Nanobody variants against a sigma-70-like protein from Luteibacter sp. OK325

Target, the sigma-70-like protein (possibly a single domain): MDEQNDSPDVVWAGLLVSLDQLPTDARVAFLLSEVFDMRVEDVAVLIRRDALRCRELVEQARTHIQSVRHEQKERGGTS

Starting nanobody binder, numbered sequentially along its chain: QVQLQESGGGLEQAGDSLRLSCAASGLHSSINEFGWFRQAPGKEREFVAYIFTFLGITYYTNSVKGRFTISRDNAKNTVYLQMNSLKPEDTAVYYCARGRFGADPETEEGYAYWGQGTQVTVSS

Backbone model:
């Protein structure tokens, strides 16, 4: 760990909370595409959505996770 | 399939700077974790630096902190290691690696894909 960043454990715990807050389809689309490195087209087939909708679900998840991460840093900064 | 290729290694004198590049291909994910490791002659490969831009995390082993900077260009799928104030102790083969999601970034087991390495030699 270094002095300039939150500890990895804190950051990863926040990510897990963020994933729990997502709707199931957005969470699944995000995990398959971003964590398991599947092409969005293949994810779309698995979750029975067209590719556009699948990309929207992944972006919904990304935006949510990053907004929670931003809130986490704001609270840590203001104590 | 994921492939990583390091470049930018060479012979430098102590106090010089050098930038290593790691070109990543075959990635579909936009939230990749990356690390740099190095292996000096006769030693085990050791952790140098880690980046996960999606969550805003970077950190470094103590011996390079303040001298080395890891960064990433998402548009080019390229990870960089800017090495300033080089010392003879930095002589090693440097490896880029793509991390497993959520694994310990300081261990080799935390990385699924590795480049072939690029030699950095720092003369005293």
């Amino acid at each position: 760990m270094d002095e300039q960043n939150d500890s990895p454990d804190v950051v990863w715990a926040g990510l897990l909370v963020s994933l729990d807050q997502l709707p199931t389809d957005a969470r699944v689309a995000f995990l398959l595409s971003e964590v398991f490195d599947m092409r969005v087209e293949d994810v779309a087939v698995l979750i029975r959505r067209d590719a556009l909708r699948c990309r929207e679900l992944v972006e919904q998840a990304r935006t949510h996770i990053q907004s929670v991460r931003h809130e986490q840093k704001e609270r840590g900064g203001t104590s | 399939q994921v492939q990583l290729q390091e470049s930018g290694g060479g012979l430098e004198q102590a106090g010089d700077s050098l930038r290593l590049s790691c070109a990543a291909s075959g990635l579909h994910s936009s939230i990749n974790e990356f690390g740099w490791f190095r292996q000096a002659p006769g030693k085990e490969r050791e952790f140098v630096a880690y980046i996960f831009t999606f969550l805003g995390i970077t950190y470094y082993t103590n011996s390079v902190k303040g001298r080395f900077t890891i960064s990433r260009d998402n548009a080019k799928n390229t990870v960089y290691l800017q090495m300033n104030s080089l010392k003879p102790e930095d002589t090693a083969v440097y490896y880029c690696a793509r991390g497993r999601f959520g694994a310990d970034p300081e261990t080799e087991e935390g990385y699924a894909y590795w480049g072939q390495g690029t030699q950095v030699t720092v003369s005293s």

All structures, and all gains, losses and neutral effects on binding, were computed rather than measured.

1. The binder was changed by F34M in CDR1 and G56D in CDR2. What followed for predicted binding was severe impairment, and the starting design remained the parent. Binder F34 had made no steady target contact, and G56 had only grazed target R69. The variant could not be placed reliably on the target, so the contacts offered no explanation.

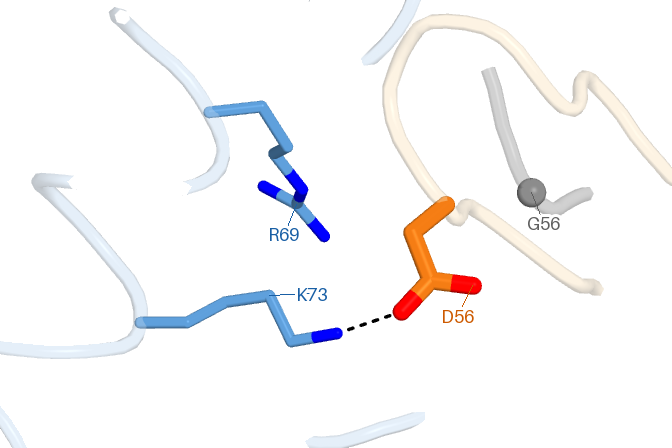
G56D near target R69 and K73, with the old side chain in gray, the new in orange and target residues in blue. In every panel, a dashed line is a polar contact in that particular model; the discussion ignores those that don't recur across predictions.

2. The outcome of I31S in CDR1, with G56D and I57V in CDR2, was a predicted gain in binding, and this variant became the parent. Binder I31 had rested against target F30 and E34, whereas the small, polar serine hydrogen-bonded to E34 and R62. D56 formed a salt bridge with target K73 and a backbone hydrogen bond to R69, while V57 preserved the contact with target V11. The new polar pairings plausibly helped, although no change was isolated. G56D was evidently tolerable in this company.

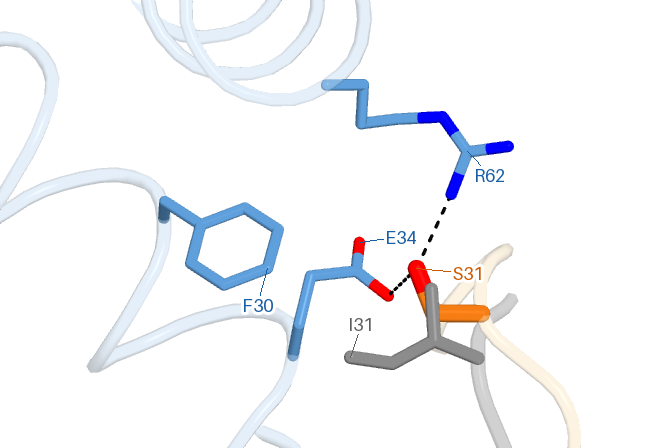
I31S beside target F30, E34 and R62.

3. What S31N and F54P did to predicted binding, relative to the parent, was reduce it sharply. The parent was kept. Binder F54, in CDR2, had covered target F30, R62, I65 and Q66. Proline may have shortened that reach and constrained the loop, or asparagine may have disturbed the hydrogen bonds at binder position 31. No dependable model of the complex emerged to distinguish these possibilities.

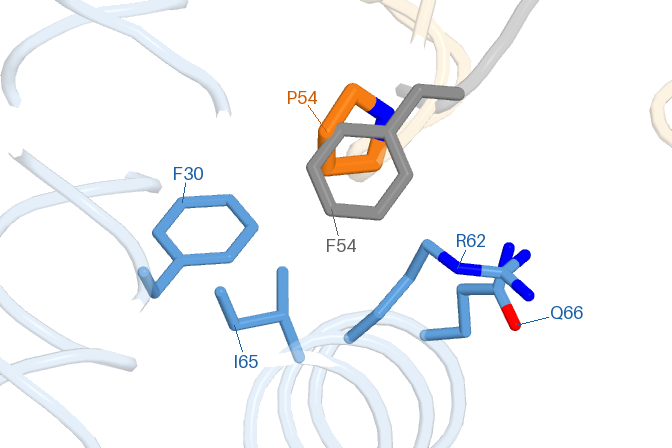
F54P with target F30, R62, I65 and Q66.

4. The changes S30N and S31W in CDR1 and Y113K in CDR3 were made together. Predicted binding was greatly impaired, and the variant was set aside. Both binder serines had hydrogen-bonded to target E34 and R62, while Y113 had no steady contact. A rigid indole may have crowded this site, but the binding mode was uncertain and the cause unresolved.

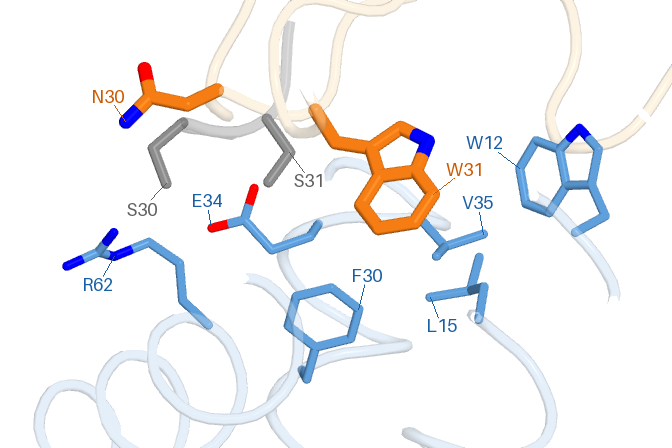
S31W and S30N near target F30, E34, V35 and R62.

5. The outcome of E33D in CDR1 and G102L in CDR3 was a gain in modelled binding, and both were carried forward. Binder G102 had only brushed target W12, but leucine lay against W12, L15 and L16, a hydrophobic helical surface suited to a branched, nonpolar side chain. Binder Y50 also reached W12, while F101 left it, and L55 and P105 gained packing with target R69 and P8, respectively. D33 made only marginal contact with W12, so the leucine was the likelier contributor.

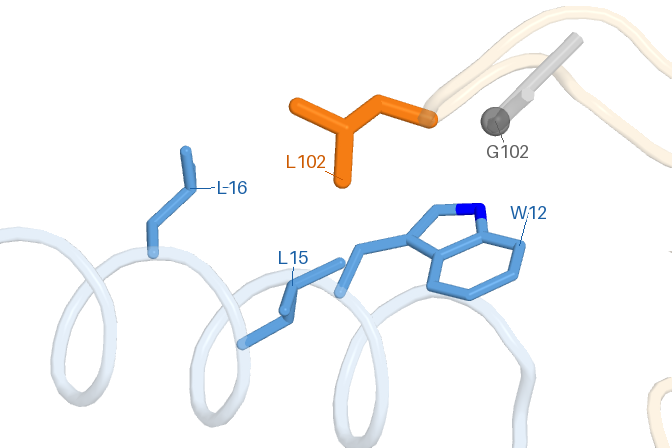
G102L with target W12, L15 and L16.

6. Relative to the parent, L55D and Y59H in CDR2, with E106R in CDR3, greatly reduced predicted binding and were not retained. Binder L55 had nestled against target V11, W12 and R69, and Y59 against P8; E106 had no steady partner. Placing a carboxylate against valine and tryptophan was probably costly, although no reliable bound structure was obtained to show this.

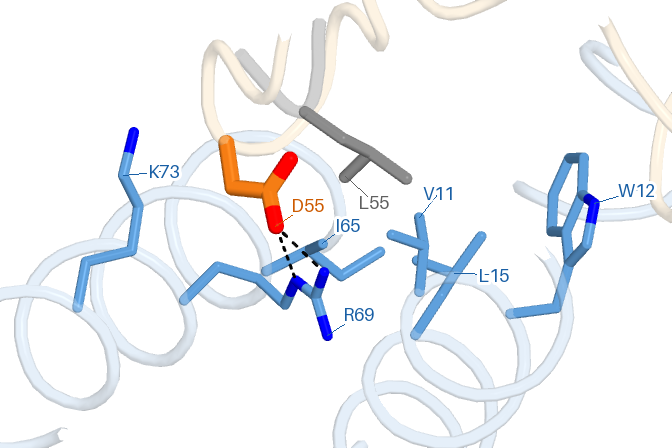
L55D among target V11, W12, L15 and R69.

7. The binder was changed by F54L alone. What followed was enhanced predicted binding, and the variant became the parent. Leucine met the same target residues as phenylalanine (F30, R62, I65 and Q66), though the backbone hydrogen bond to Q66 disappeared. Neighboring binder L55 gained contact with target L15, while V57 drew back from V11. The smaller hydrophobic side chain may have let CDR2 settle more favorably between the target helices.

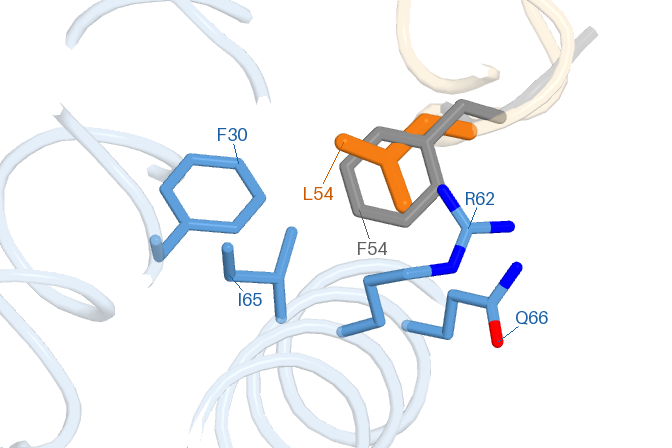
F54L with target F30, R62, I65 and Q66.

8. The outcome of Y59F and L102R was a large loss of predicted binding, leaving the parent in place. Without its hydroxyl, binder residue 59 lost a hydrogen bond to the backbone of target D6, along with its contact with P8. The charged R102 only skimmed target W12, where leucine had engaged W12 and L16. Binder F52 and L55 also came away from W12, and new contacts there from F101 and A103 apparently did not compensate. Either change could have been responsible.

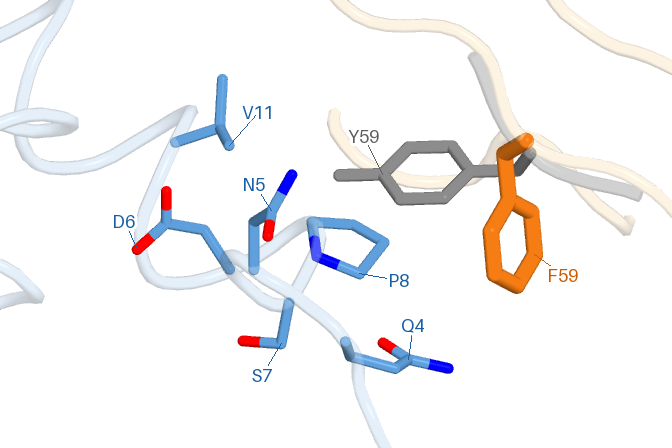
Y59F near target N5, D6, S7 and P8.

9. What S30T, Y50R and V57L did to computed binding was reduce it markedly, and the parent was retained. Binder T30 gained a hydrogen bond to target R62 as S31 lost one, and L57 reached target V11. In CDR2, however, R50 gave up the tyrosine's contact with target W12, and F52 and L55 lost theirs too. Losing this nonpolar cover plausibly outweighed the gains, though it could not be assigned to one change.

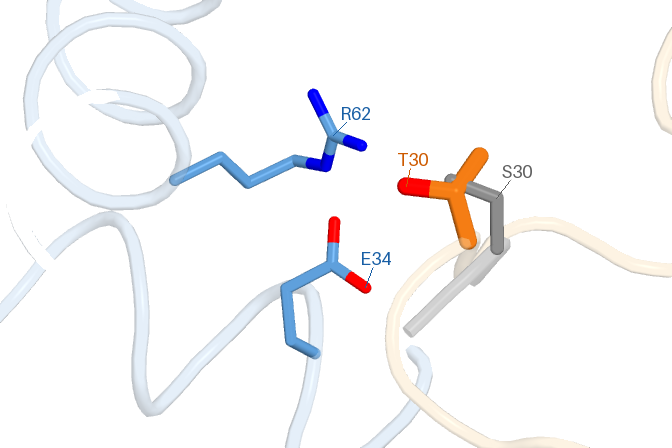
S30T beside target E34 and R62.

10. The binder next received S29Y, S30Y and L55D. Predicted binding was severely impaired, and none was kept. In CDR1, binder S29 had hydrogen-bonded to target E34 and D37, and the S30 backbone to E34. Two aromatic rings may have fitted poorly there, but L55D again put a charge at a largely hydrophobic site and could have sufficed. The variant had no well-defined bound position.

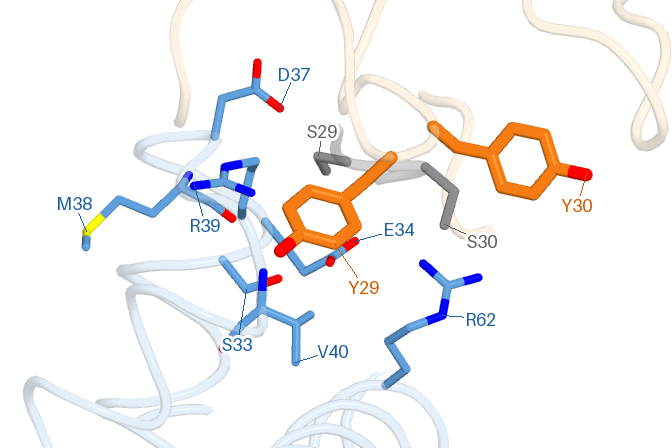
S29Y and S30Y, overlaid on the parent's pose, near target E34, D37 and R62.

11. The outcome of H28D, Y50V and R98H, one in each CDR, was a large predicted loss of binding, so the parent stood. Binder H28 had lain against target D37 and R39, Y50 had contacted W12, and R98 had only grazed E34, V35 and D37. Aspartate might have been repelled by target D37, and valine might have fallen short of W12, but the complex was too uncertain to confirm either idea.

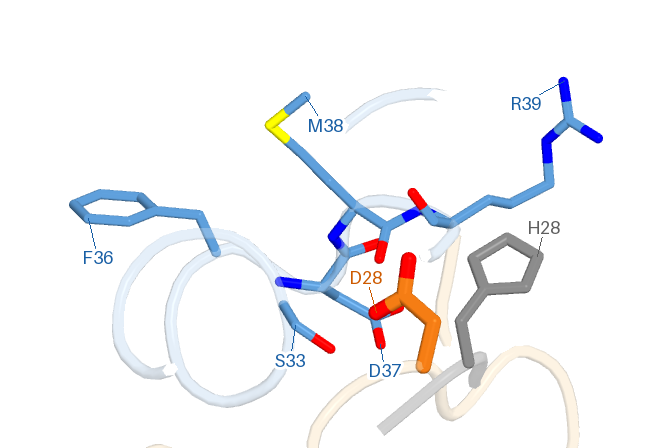
H28D, overlaid on the parent's pose, near target D37, M38 and R39.

12. Relative to the parent, V57D and F101Y reduced predicted binding and were discarded. Binder D57 formed salt bridges with target R69 and K73, but sat near the like-charged D6, and binder D56 lost its own bridge to K73. In CDR3, Y101 kept target L15 and V35 while exchanging L31 for W12. Binder L55 also lost contact with target L15. The added charge pairs thus seemed to come at the expense of existing interactions.

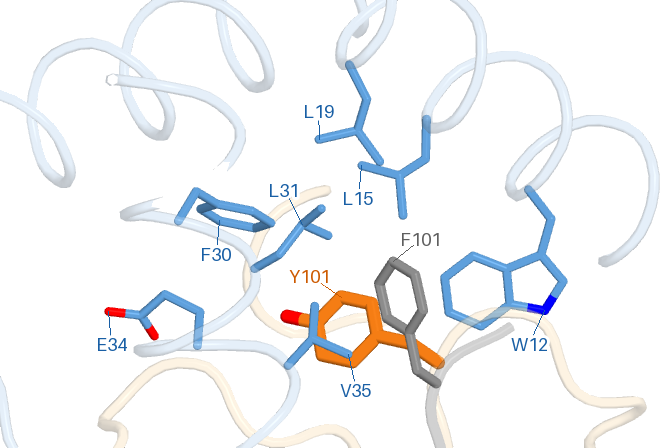
F101Y among target W12, L15, L31 and V35.

13. The binder was changed by P105H in CDR3. What followed for predicted binding was impairment, and proline was retained. The binder's proline had rested against target P8, whereas histidine contacted W12 instead. Loss of the proline-to-proline contact, or of the rigidity that proline lends a loop, may have accounted for the decline.

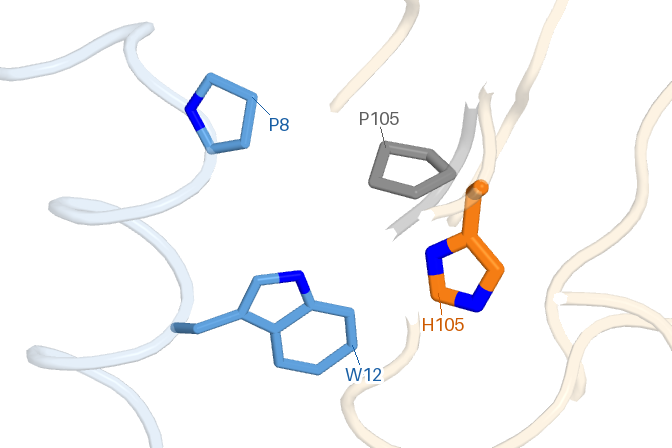
P105H with target P8 and W12.

14. The outcome of D56Y, T58Q and P105L was a large loss of modelled binding, and the parent was unchanged. Binder Y56 leaned on target R69 in place of the salt bridge to K73. In CDR2, Q58 lost threonine's backbone hydrogen bond to target N5, and Y59 lost both D6 and P8. Binder L105 also failed to hold P8. Together these losses suggested that the target's N-terminal segment had been released.

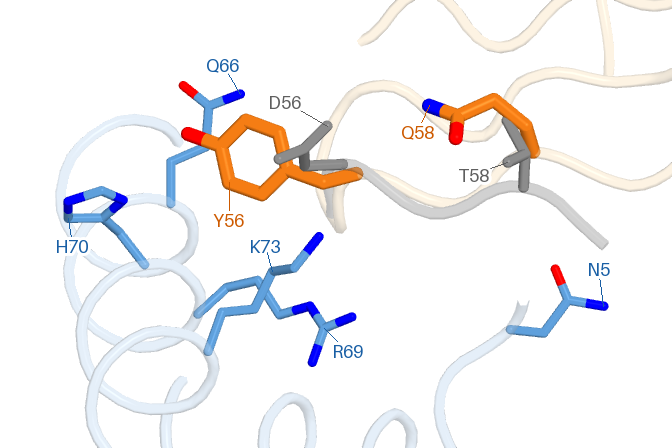
D56Y and T58Q with target N5, R69 and K73.

15. What S30R and R98F did to predicted binding was essentially nothing, and they were not adopted. Binder R30 kept the backbone hydrogen bond to target E34 and added a salt bridge with E59, but lay against the positively charged R62. Attraction and repulsion may have cancelled. F98 made no steady contact, where the binder's arginine had been only marginally involved.

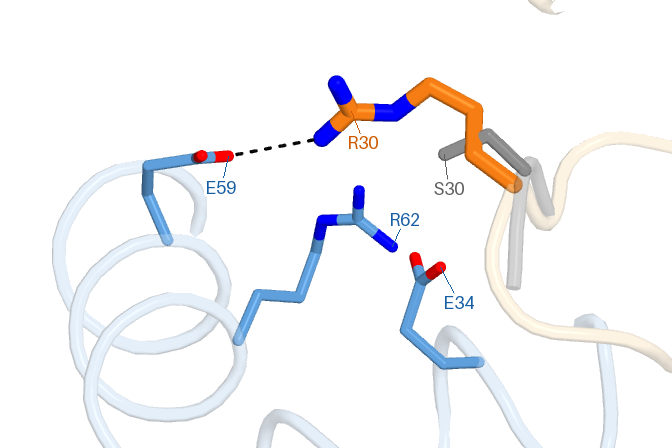
R30 of the S30R change with target E34, E59 and R62.

16. The single change V57Q was introduced. Predicted binding was severely impaired, and valine was kept. Binder Q57 made fuller contact with target V11 than valine had, but F52 and L55 lost target W12, as in variants 8 and 9. The longer, polar side chain may have shifted CDR2, suggesting that a lightly contacting position could govern how its neighbors sat.

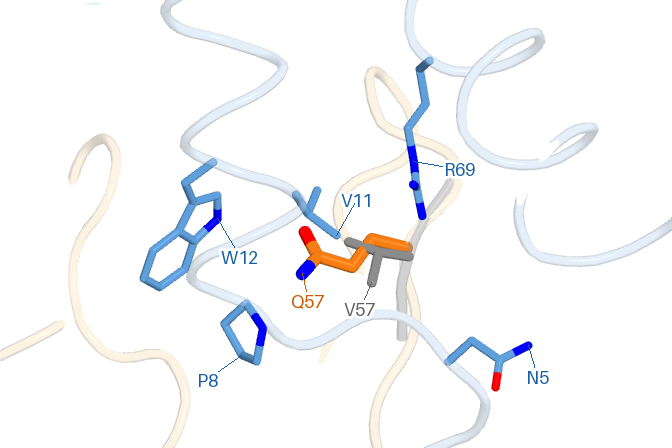
V57Q near target V11, W12 and R69.

17. The outcome of D56Y alone was no real change in predicted binding, so the parent was retained. Binder Y56 gave up the salt bridge but spread across target Q66, R69, H70 and K73, with a backbone hydrogen bond to K73. Broad packing apparently substituted for charge pairing. The decline in variant 14 therefore probably involved T58Q, P105L or the combination.

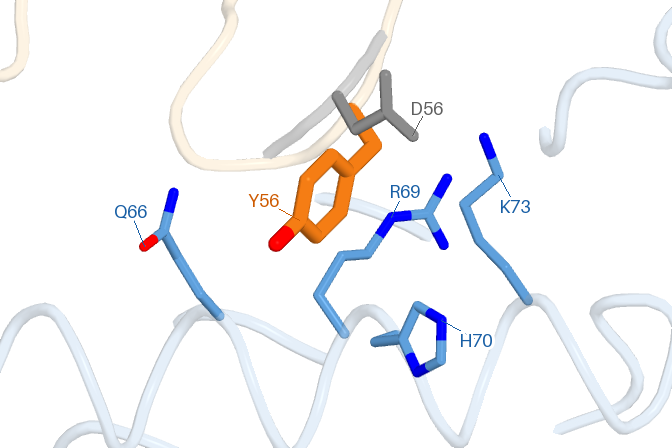
D56Y with target Q66, R69, H70 and K73.

18. Relative to the parent, S31M did essentially nothing to predicted binding and was not carried forward. Binder M31 lost serine's side-chain hydrogen bonds to target E34 and R62, but kept the backbone bond to E34 and lay against F30, E34 and R62. A flexible, nonpolar side chain thus seemed an even trade for the hydroxyl.

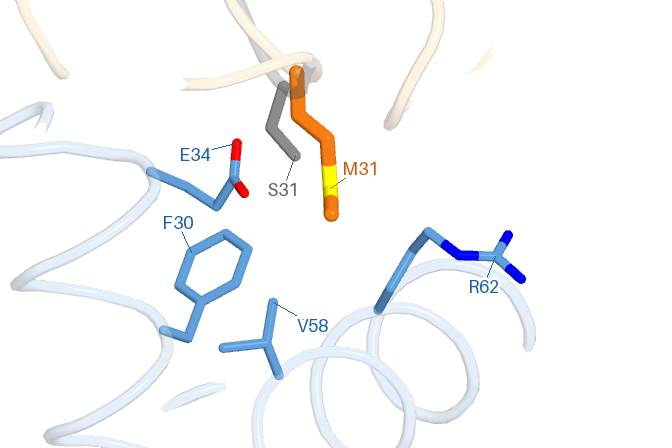
S31M with target F30, E34 and R62.

The best design was variant 7, carrying I31S, E33D, F54L, G56D, I57V and G102L. Its interface was modelled with confidence, and its predicted binding was far better than that of the starting design.

Final binder: QVQLQESGGGLEQAGDSLRLSCAASGLHSSSNDFGWFRQAPGKEREFVAYIFTLLDVTYYTNSVKGRFTISRDNAKNTVYLQMNSLKPEDTAVYYCARGRFLADPETEEGYAYWGQGTQVTVSS

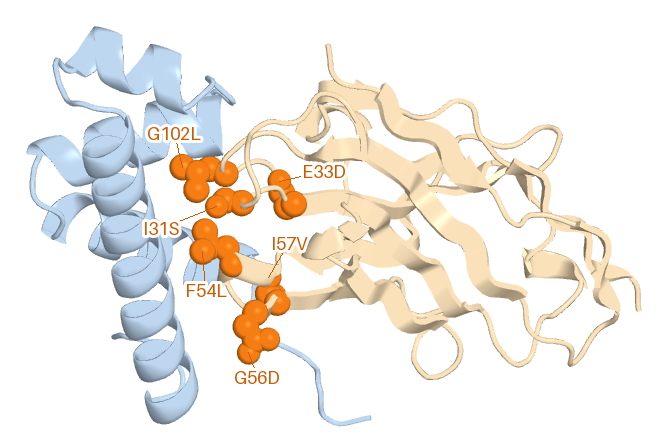
The whole final complex, with the target in pale blue, the binder in pale orange and side chains that differ from the start as orange spheres.

Overall, the predictions favored nonpolar coverage of target W12 and the surrounding helical surface. Binder Y50, F52, L55 and L102 enclosed W12, F101 met target L15, L31 and V35, and leucine outperformed phenylalanine at binder position 54, against target F30 and I65. Polar anchors flanked this core: binder residues 28 to 31 hydrogen-bonded to target E34, D37 and R62, largely through their backbone, while T58 and Y59 held target N5 and D6. Compact valine was preferred at binder position 57, and proline at 105, against target P8. There was latitude at binder position 31 (serine or methionine) and at 56 (aspartate or tyrosine).

The predictions argued against glutamine at binder position 57, histidine at 105 and changes that drew F52 and L55 away from target W12. Charged residues at binder positions 50, 55, 57 and 102 also appeared unfavorable, though they were only examined alongside other changes.